Researcher: The target is the nitrogen fixation protein NifQ from a Rhodocyclaceae bacterium: MSVDAAHADAGPSPGELAVRALFAVLHGAAVGELPAFAWTLDLPQRQLLALITEHLPEALTVIPLSGQRYASLRQQVPREFHDLLDLMLAARAPTVPLAAAERSARVIAAACFGRRYLWRDLGLRGREDVALLFATYFPALYRANARNQIWKRFLFAEISARRGSAPLHPPNCVRCEDFTNCFPAHPDDAPAGLPGGTEKT

The starting design is a 79-residue minibinder: GRLDFYRAKVPEYVKDEEDFKLFKEYIENIYERLMKRYEKYIKSGGDDDDDFSDESFSLLIIYFSLLIFLILYYKKNNR

In silico complex, binder last:
Amino acid sequence: MSVDAAHADAGPSPGELAVRALFAVLHGAAVGELPAFAWTLDLPQRQLLALITEHLPEALTVIPLSGQRYASLRQQVPREFHDLLDLMLAARAPTVPLAAAERSARVIAAACFGRRYLWRDLGLRGREDVALLFATYFPALYRANARNQIWKRFLFAEISARRGSAPLHPPNCVRCEDFTNCFPAHPDDAPAGLPGGTEKT
Amino acid sequence: GRLDFYRAKVPEYVKDEEDFKLFKEYIENIYERLMKRYEKYIKSGGDDDDDFSDESFSLLIIYFSLLIFLILYYKKNNR
């Protein structure tokens, strides 16, 4: 079967970006760049391991956690993870299989609890890759972020609005001494690759 | 080396029968996927080199050995 002819010269497909993000989030959780609960994607461990074996190259170094340790990590999953998951799944494109959409939503939701820009915590090349994931899997959210806001800020604002609560911030950025680096006050101060930011040399 | 590293992890992560079953199932799944690719590679006369390498064969041996160690470890520690 010829699998490479139509798209050989294009950048990574949305499916390839989704798989890259899966491994980046698992790696980030394992090395402490993301909270440890992000490892679980809030899935039963059997299901998580099935995802890993389906997508992981044979040079796998993943070791299953004990049942008690894994359950402890799942208990740490914040309520906002579920809110983000529900938000994204409500925006699923009708043409995208539910399993693929759910996988991508769990990976993105887990990365939202990192301290860096969403594209960095997803192991992607920049904001365009994140935008492509949303345009493909969750187009209603892509369109709703028409002002091209920082994705984490936008997503947490959306779940706050649905709750009717005070605006939420990503958990670690509110307490970070470098809050301005996560949520620049002015576009000119944004790191390279953000909407409205200027590239610095 | 690598096999010794993986064998050292078994006592840290296998605490009961449920852990053993899950870890065994996980290793078996990896081994089966590697074997399937090896069989494909053999059938093709080695032409499908993207899917199977010397590293892949080393991993086959490592995961088979790890599976045996896991079974023996669990039997010894539950008797």
């Amino acid at each position: 079967m010829s699998v490479d002819a139509a798209h050989a010269d294009a950048g990574p497909s949305p499916g390839e970006l989704a798989v890259r993000a899966l491994f980046a989030v698992l790696h980030g959780a394992a090395v402490g760049e993301l909270p440890a609960f992000a490892w679980t994607l809030d899935l039963p461990q059997r299901q998580l391991l099935a995802l890993i074996t389906e997508h992981l190259p044979e040079a796998l170094t993943v070791i299953p956690l004990s049942g008690q340790r894994y359950a402890s990590l799942r208990q740490q999953v914040p309520r906002e993870f579920h809110d983000l998951l529900d938000l994204m799944l409500a925006a699923r494109a009708p043409t995208v299989p539910l399993a693929a959409a759910e996988r991508s939503a769990r990976v993105i939701a887990a990365a939202c609890f990192g301290r860096r820009y969403l594209w960095r915590d997803l192991g992607l090349r920049g904001r365009e890759d994140v935008a492509l994931l949303f345009a493909t899997y969750f187009p209603a959210l892509y369109r709703a972020n028409a002002r091209n806001q920082i994705w984490k800020r936008f997503l947490f604002a959306e779940i706050s609005a649905r709750r009717g609560s005070a605006p939420l911030h990503p958990p670690n950025c509110v307490r970070c001494e470098d809050f301005t680096n996560c949520f620049p006050a002015h576009p000119d101060d944004a790191p390279a690759g953000l909407p409205g930011g200027t590239e610095k040399t | 080396g690598r096999l010794d590293f993986y064998r050292a992890k078994v006592p840290e992560y296998v605490k009961d029968e449920e852990d053993f079953k899950l870890f065994k199932e996980y290793i078996e799944n990896i081994y089966e996927r590697l074997m399937k690719r090896y069989e494909k590679y053999i059938k093709s006369g080695g032409d499908d080199d993207d899917d199977f390498s010397d590293e892949s064969f080393s991993l086959l041996i490592i995961y088979f050995s790890l599976l045996i160690f896991l079974i023996l470890y669990y039997k010894k520690n539950n008797r």

How does it sit on the target?

Modeller: It has no reliably placed pose. All structures and binding effects here are computed, not measured, and may be mistaken. Each variant carries replacements in the binder and is compared with the reference, the best design so far.

Researcher: After D to T at position 19, L to I at 22 and R to M at 33, all in helix 2, is binding predicted to be more or less avid?

Modeller: Less avid, it seems. Two charges go and a side chain changes its branching, but with neither design reliably placed, no contact explains the loss.

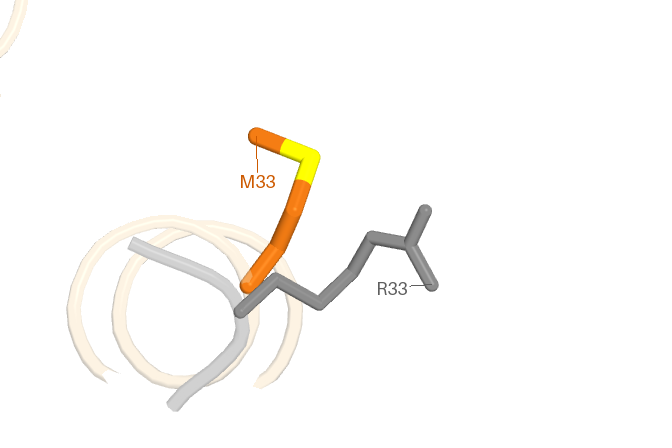
R to M at position 33, with no target residue close enough to draw; close-ups show old side chains gray, new ones orange and target residues blue. These views use one predicted model apiece and draw its polar contacts as dashes; some don't hold up in repeat predictions, and the text doesn't count them.

Researcher: True or false: Y to Q at position 13, in helix 1, weakens predicted binding.

Modeller: True, it is predicted to weaken. An aromatic ring gives way to a flexible amide, and the pose stays uncertain.

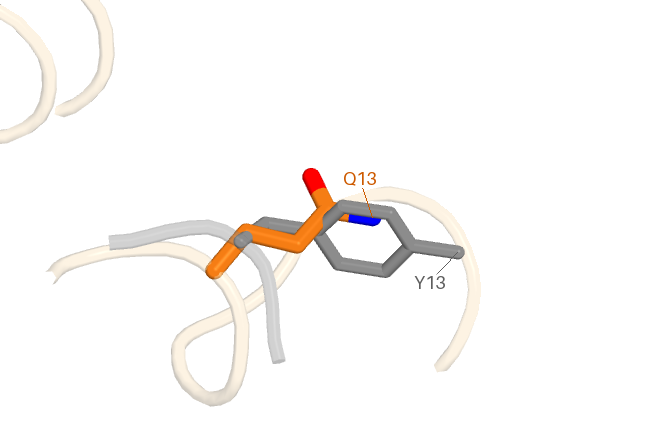
Y to Q at position 13, with no target residue in range.

Researcher: Assume K to I at position 9 and Y to I at 13, in helix 1, plus Y to M at 26, in helix 2. Is binding predicted to drop?

Modeller: Yes, it is predicted to drop. Three nonpolar replacements produce no settled interface, and their effects can't be separated.

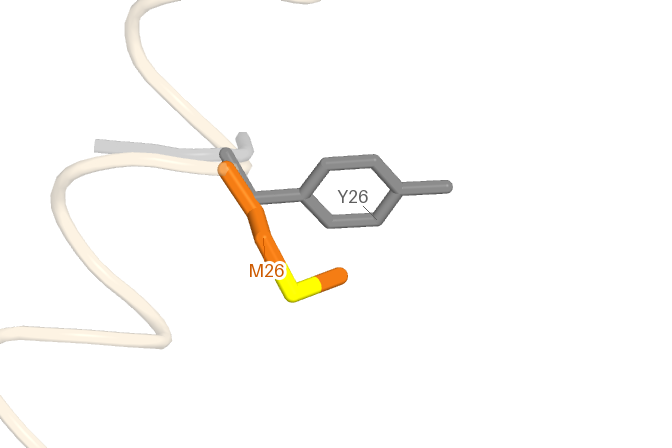
Y to M at position 26, without nearby target residues.

Researcher: Which way does predicted binding move with I to L at position 30, in helix 2?

Modeller: Downward. Leucine keeps the size and generally suits helices, but there is no dependable pose to explain the prediction.

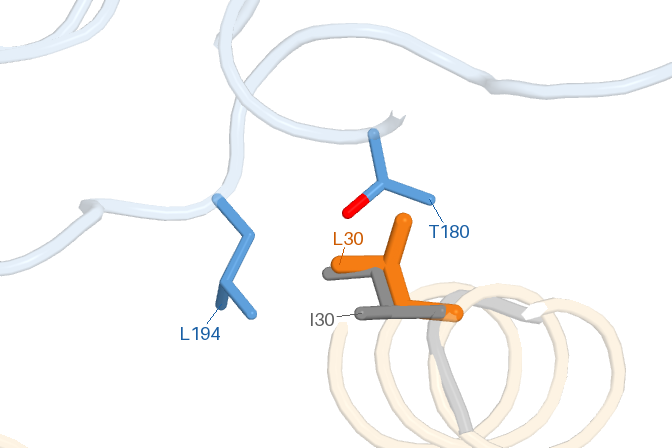
I to L at position 30, with target T180 and L194.

Researcher: Do Y to F at position 13, L to V at 22 and L to P at 34 bring stronger predicted binding?

Modeller: No, modelled binding weakens, and the placement is still unresolved. Proline could disrupt helix 2, though this variant doesn't isolate it.

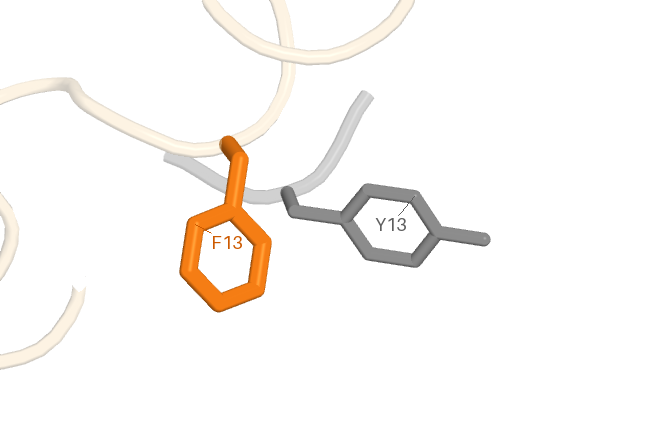
Y to F at position 13, with no target residue in range.

Researcher: With D to E at position 19 and F to M at 23, in helix 2, is the variant predicted to be tighter or looser?

Modeller: Looser, by prediction. One acid lengthens and a ring becomes a flexible chain, with no trustworthy contacts to interpret. The starting design remains the reference.

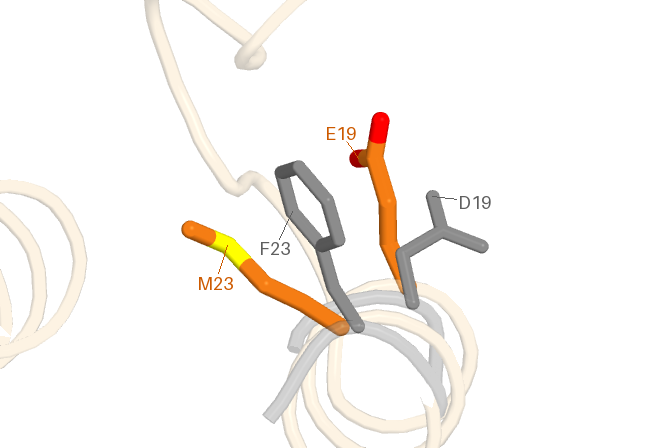
D to E at position 19 and F to M at 23, without nearby target residues.

Researcher: After K to E at position 21, in helix 2, and L to I at 59, in helix 3, is predicted binding more or less avid?

Modeller: More avid, it seems, and this becomes the reference. A defined pose appears, with binder helix 2 against the target's Q45, R46, L49 and T53. Yet binder E21 makes no lasting contact, and binder I59 only grazes target E58. The benefit may be indirect, through charge balance or helix packing, and can't be assigned to either replacement.

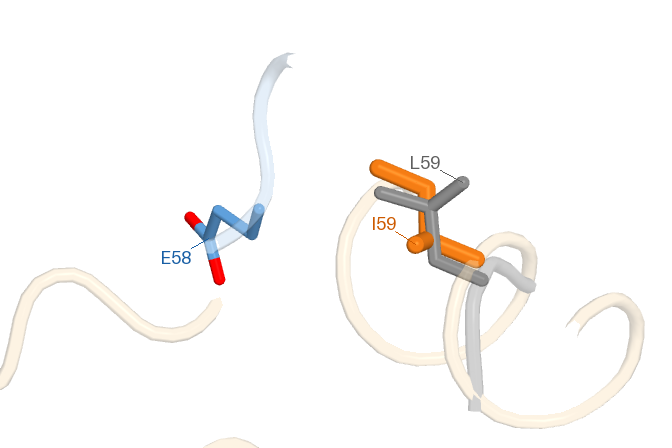
L to I at position 59, with target E58.

Researcher: True or false: L to N at position 22 makes a weaker predicted binder.

Modeller: True, it is predicted to be far weaker. Binder L22 rests against Q45, R46 and L49 on a target helix, and with asparagine the pose becomes uncertain. A small polar amide probably can't cover L49 and the carbon stems of its neighbours.

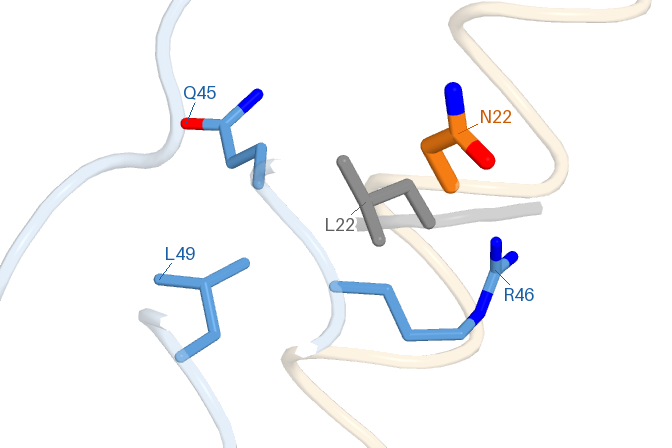
L to N at position 22, with target Q45, R46 and L49.

Researcher: Assume E to Y at position 12, in helix 1. Is binding predicted to drop?

Modeller: Yes, it is predicted to drop steeply, and the defined pose is lost. Binder E12 only brushes target N181, so that contact explains little. The ring's bulk or the missing charge might be responsible.

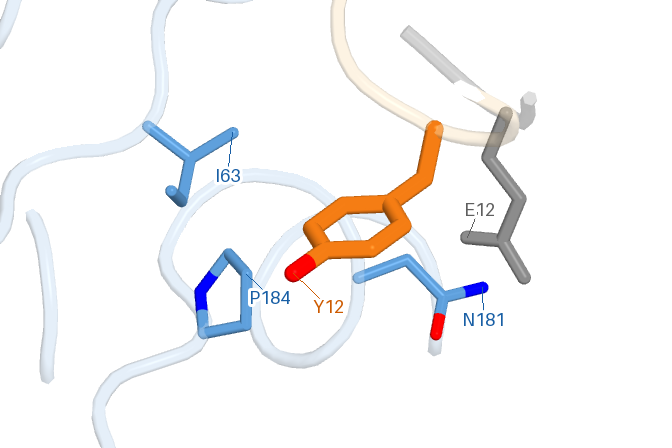
E to Y at position 12, with target I63, N181 and P184.

Researcher: Where does predicted binding go with E to L at position 12, E to S at 25 and S to A at 56, one in each helix?

Modeller: Sharply downward, with no reliable pose. Binder E12 and S56 make only glancing contact, with target N181 and E58 respectively. Binder E25, however, forms a salt bridge with target R46 that serine can't reproduce. That is a plausible cause, though replacing E12 alone is also costly in the tyrosine variant.

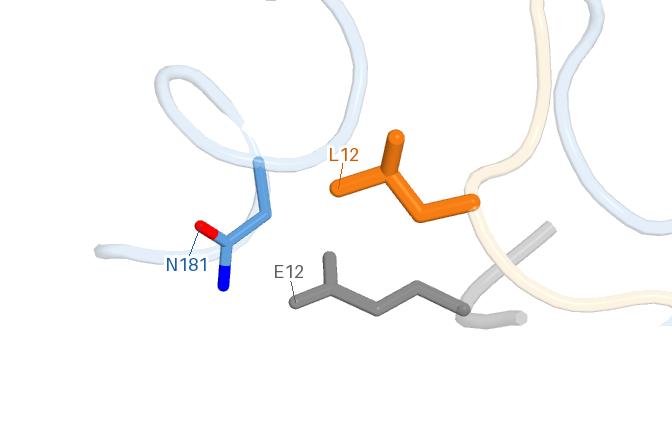
E to L at position 12, with target N181.

Researcher: Do F to M at position 5, in helix 1, E to R at 25 and I to F at 30 strengthen predicted binding?

Modeller: No, modelled binding weakens greatly and the pose is lost. In the reference, binder F5 lies against target A185 and H186, and binder I30 skims target T53 and P57. Arginine at 25 would face target R46 with a like charge, which could repel, but any of the three may contribute.

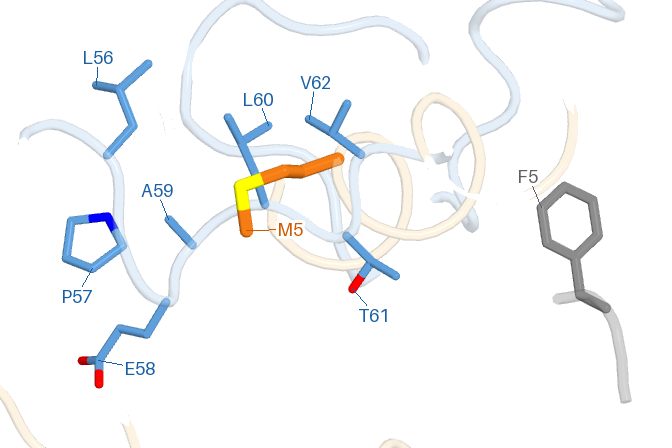
F to M at position 5, with target L56 through V62.

Researcher: Is the variant with R to N at position 33 a tighter or looser predicted binder?

Modeller: Much looser, the prediction says. Binder R33 lies along target T53 and E54 and hydrogen-bonds to their backbone, whereas the variant has no settled placement. Asparagine is probably too short to reach them, and it lacks the positive charge.

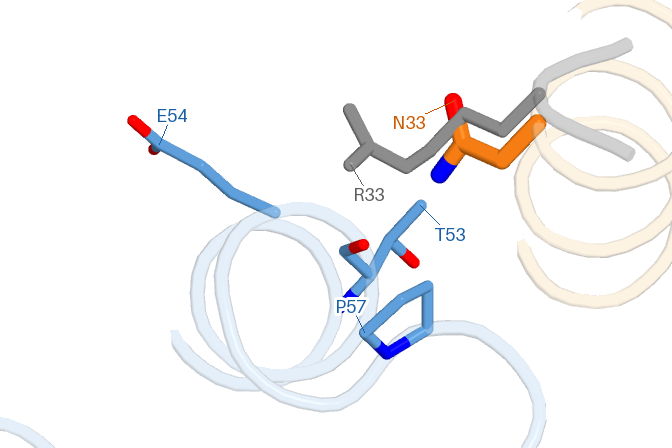
R to N at position 33, with target T53, E54 and P57.

Researcher: After K to Q at position 9, is predicted binding more or less avid?

Modeller: Far more avid, it seems, making this the new reference. Binder K9 leans on target P184, while glutamine finds no steady partner and the pose shifts. Binder Y6 leaves target T61 and I63, and binder P11 takes over from Y13 against that isoleucine. Binder Y13 now hydrogen-bonds to the backbone of target P64 and meets S66. The gain presumably comes from this reseating along the target loop.

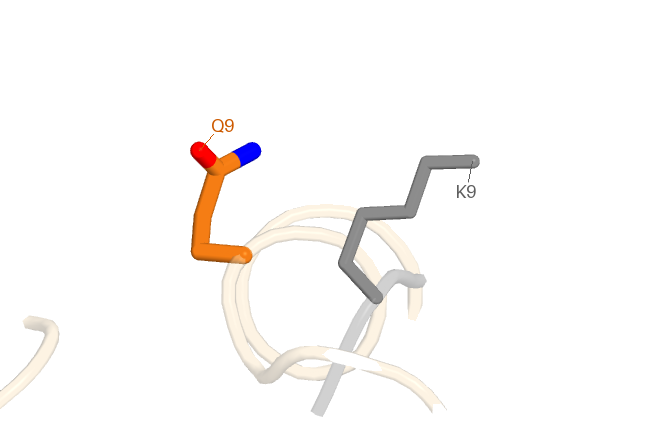
K to Q at position 9, with no target residue in range.

Researcher: True or false: on this reference, Y to Q at position 13 weakens predicted binding.

Modeller: True, it is predicted to weaken greatly. Binder Y13 covers target P64, L65 and S66 and hydrogen-bonds to the backbone of the first two. Glutamine holds no lasting contact and the pose moves, suggesting that the tyrosine anchors this arrangement.

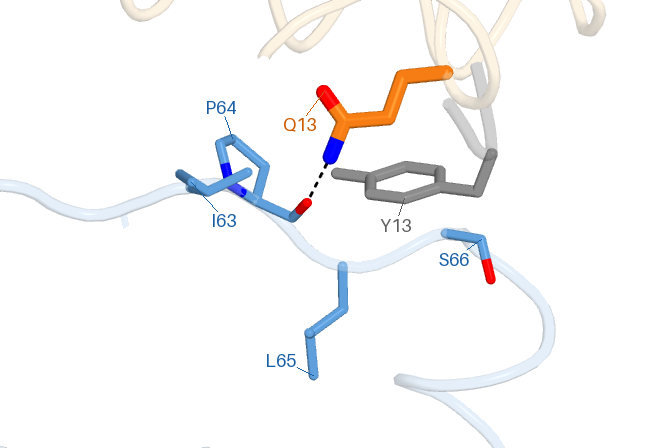
Y to Q at position 13, with target I63, P64, L65 and S66.

Researcher: Assume Y to Q at position 13 together with F to M at 23 and R to K at 33. Is binding predicted to drop?

Modeller: No, it is predicted to rise, and all three carry forward into the reference. Binder Q13 now nestles against target P64 and L65 and hydrogen-bonds to the backbone of S66, partly through its own backbone. Binder M23 reaches target I63 and P64, where phenylalanine meets only P64. Binder K33 keeps target T53 but loses arginine's backbone bonds and its packing with E54 and L56.

Elsewhere, binder Y6 and Q9 take over from P11 against target I63, and Y6 bonds to the backbone of target L60. Since Q13 alone fares badly, one or both companions evidently compensate. Flexible methionine may let the loop fit closer, but no variant isolates that.

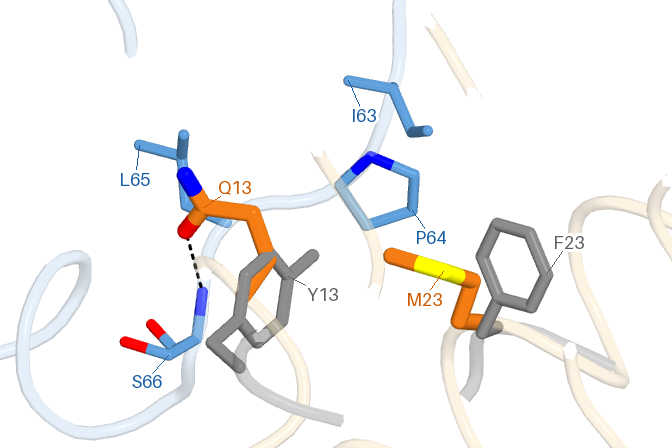
Y to Q at position 13 and F to M at 23, with target I63, P64, L65 and S66.

Researcher: Which direction does predicted binding move with L to V at position 22?

Modeller: Nowhere; the prediction stays about flat, so the reference keeps leucine. Valine still touches target R46 but gives up Q45 and L49, and binder R37 loses its bond to the backbone of target L56. Given asparagine's result on an earlier reference, nonpolar character may matter more here than reach.

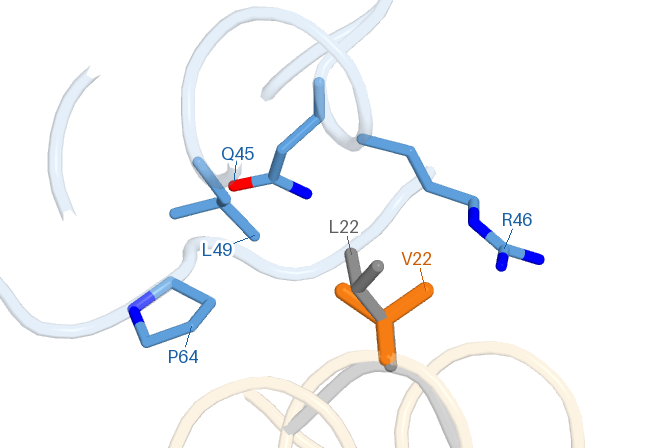
L to V at position 22, with target Q45, R46, L49 and P64.

Researcher: Does L to E at position 3, in helix 1, bring stronger predicted binding?

Modeller: No, modelled binding falls a long way. Neither side chain holds on to the target, yet the pose shifts. Binder F5 moves onto target A30, W39 and L65, while binder Y6, Q9 and Q13 lose contacts with target L60, I63 and P64 respectively. The charge may disturb how helix 1 sits, though the contacts don't show why.

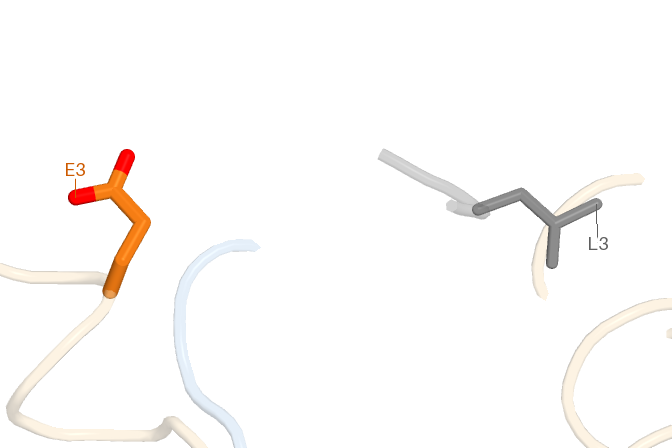
L to E at position 3, without nearby target residues.

Researcher: Which design comes out best overall?

Modeller: The one combining Q9, Q13, E21, M23, K33 and I59, which has a confidently modelled interface and far better predicted binding than the start: GRLDFYRAQVPEQVKDEEDFELMKEYIENIYEKLMKRYEKYIKSGGDDDDDFSDESFSILIIYFSLLIFLILYYKKNNR

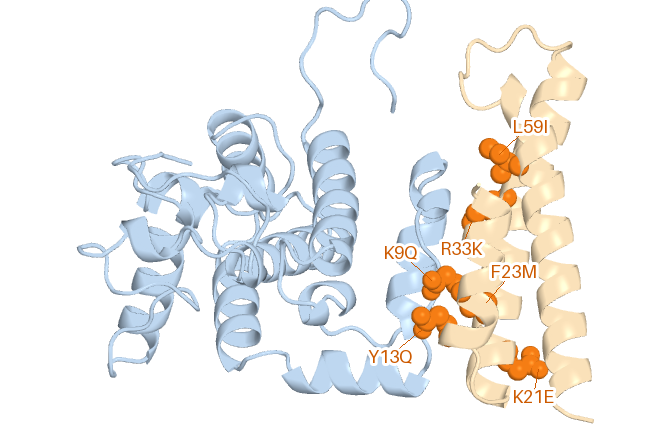
The final complex, with the target pale blue, the binder pale orange and side chains that differ from the start as orange spheres.

Researcher: What does this target want from a binder?

Modeller: The predictions favor covering the target's helical stretch from Q45 to T61 and the loop after it. Along the helices, they favor a nonpolar side chain at binder position 22, an acid at 25 facing target R46, and a long basic residue at 33 against target T53. Binder Y26 spans target L49, T53, V62 and P64 and bonds to the backbone of A59 and V62. Binder L34 and R37 cover target L56, while binder F52, I59 and Y63 surround target L60, although none of these is tested alone.

The target loop suits nonpolar packing and backbone hydrogen bonds, supplied by binder Y6, Q9, Q13, D19 and M23. Glutamine at 13 is favored only in company with M23 and K33; otherwise tyrosine does better.

The predictions argue against asparagine at 22 or 33, tyrosine at 12, glutamate at 3 and, less certainly, losing the acid at 25. They also caution against treating a residue with little target contact as free to change, since it can move the whole binder.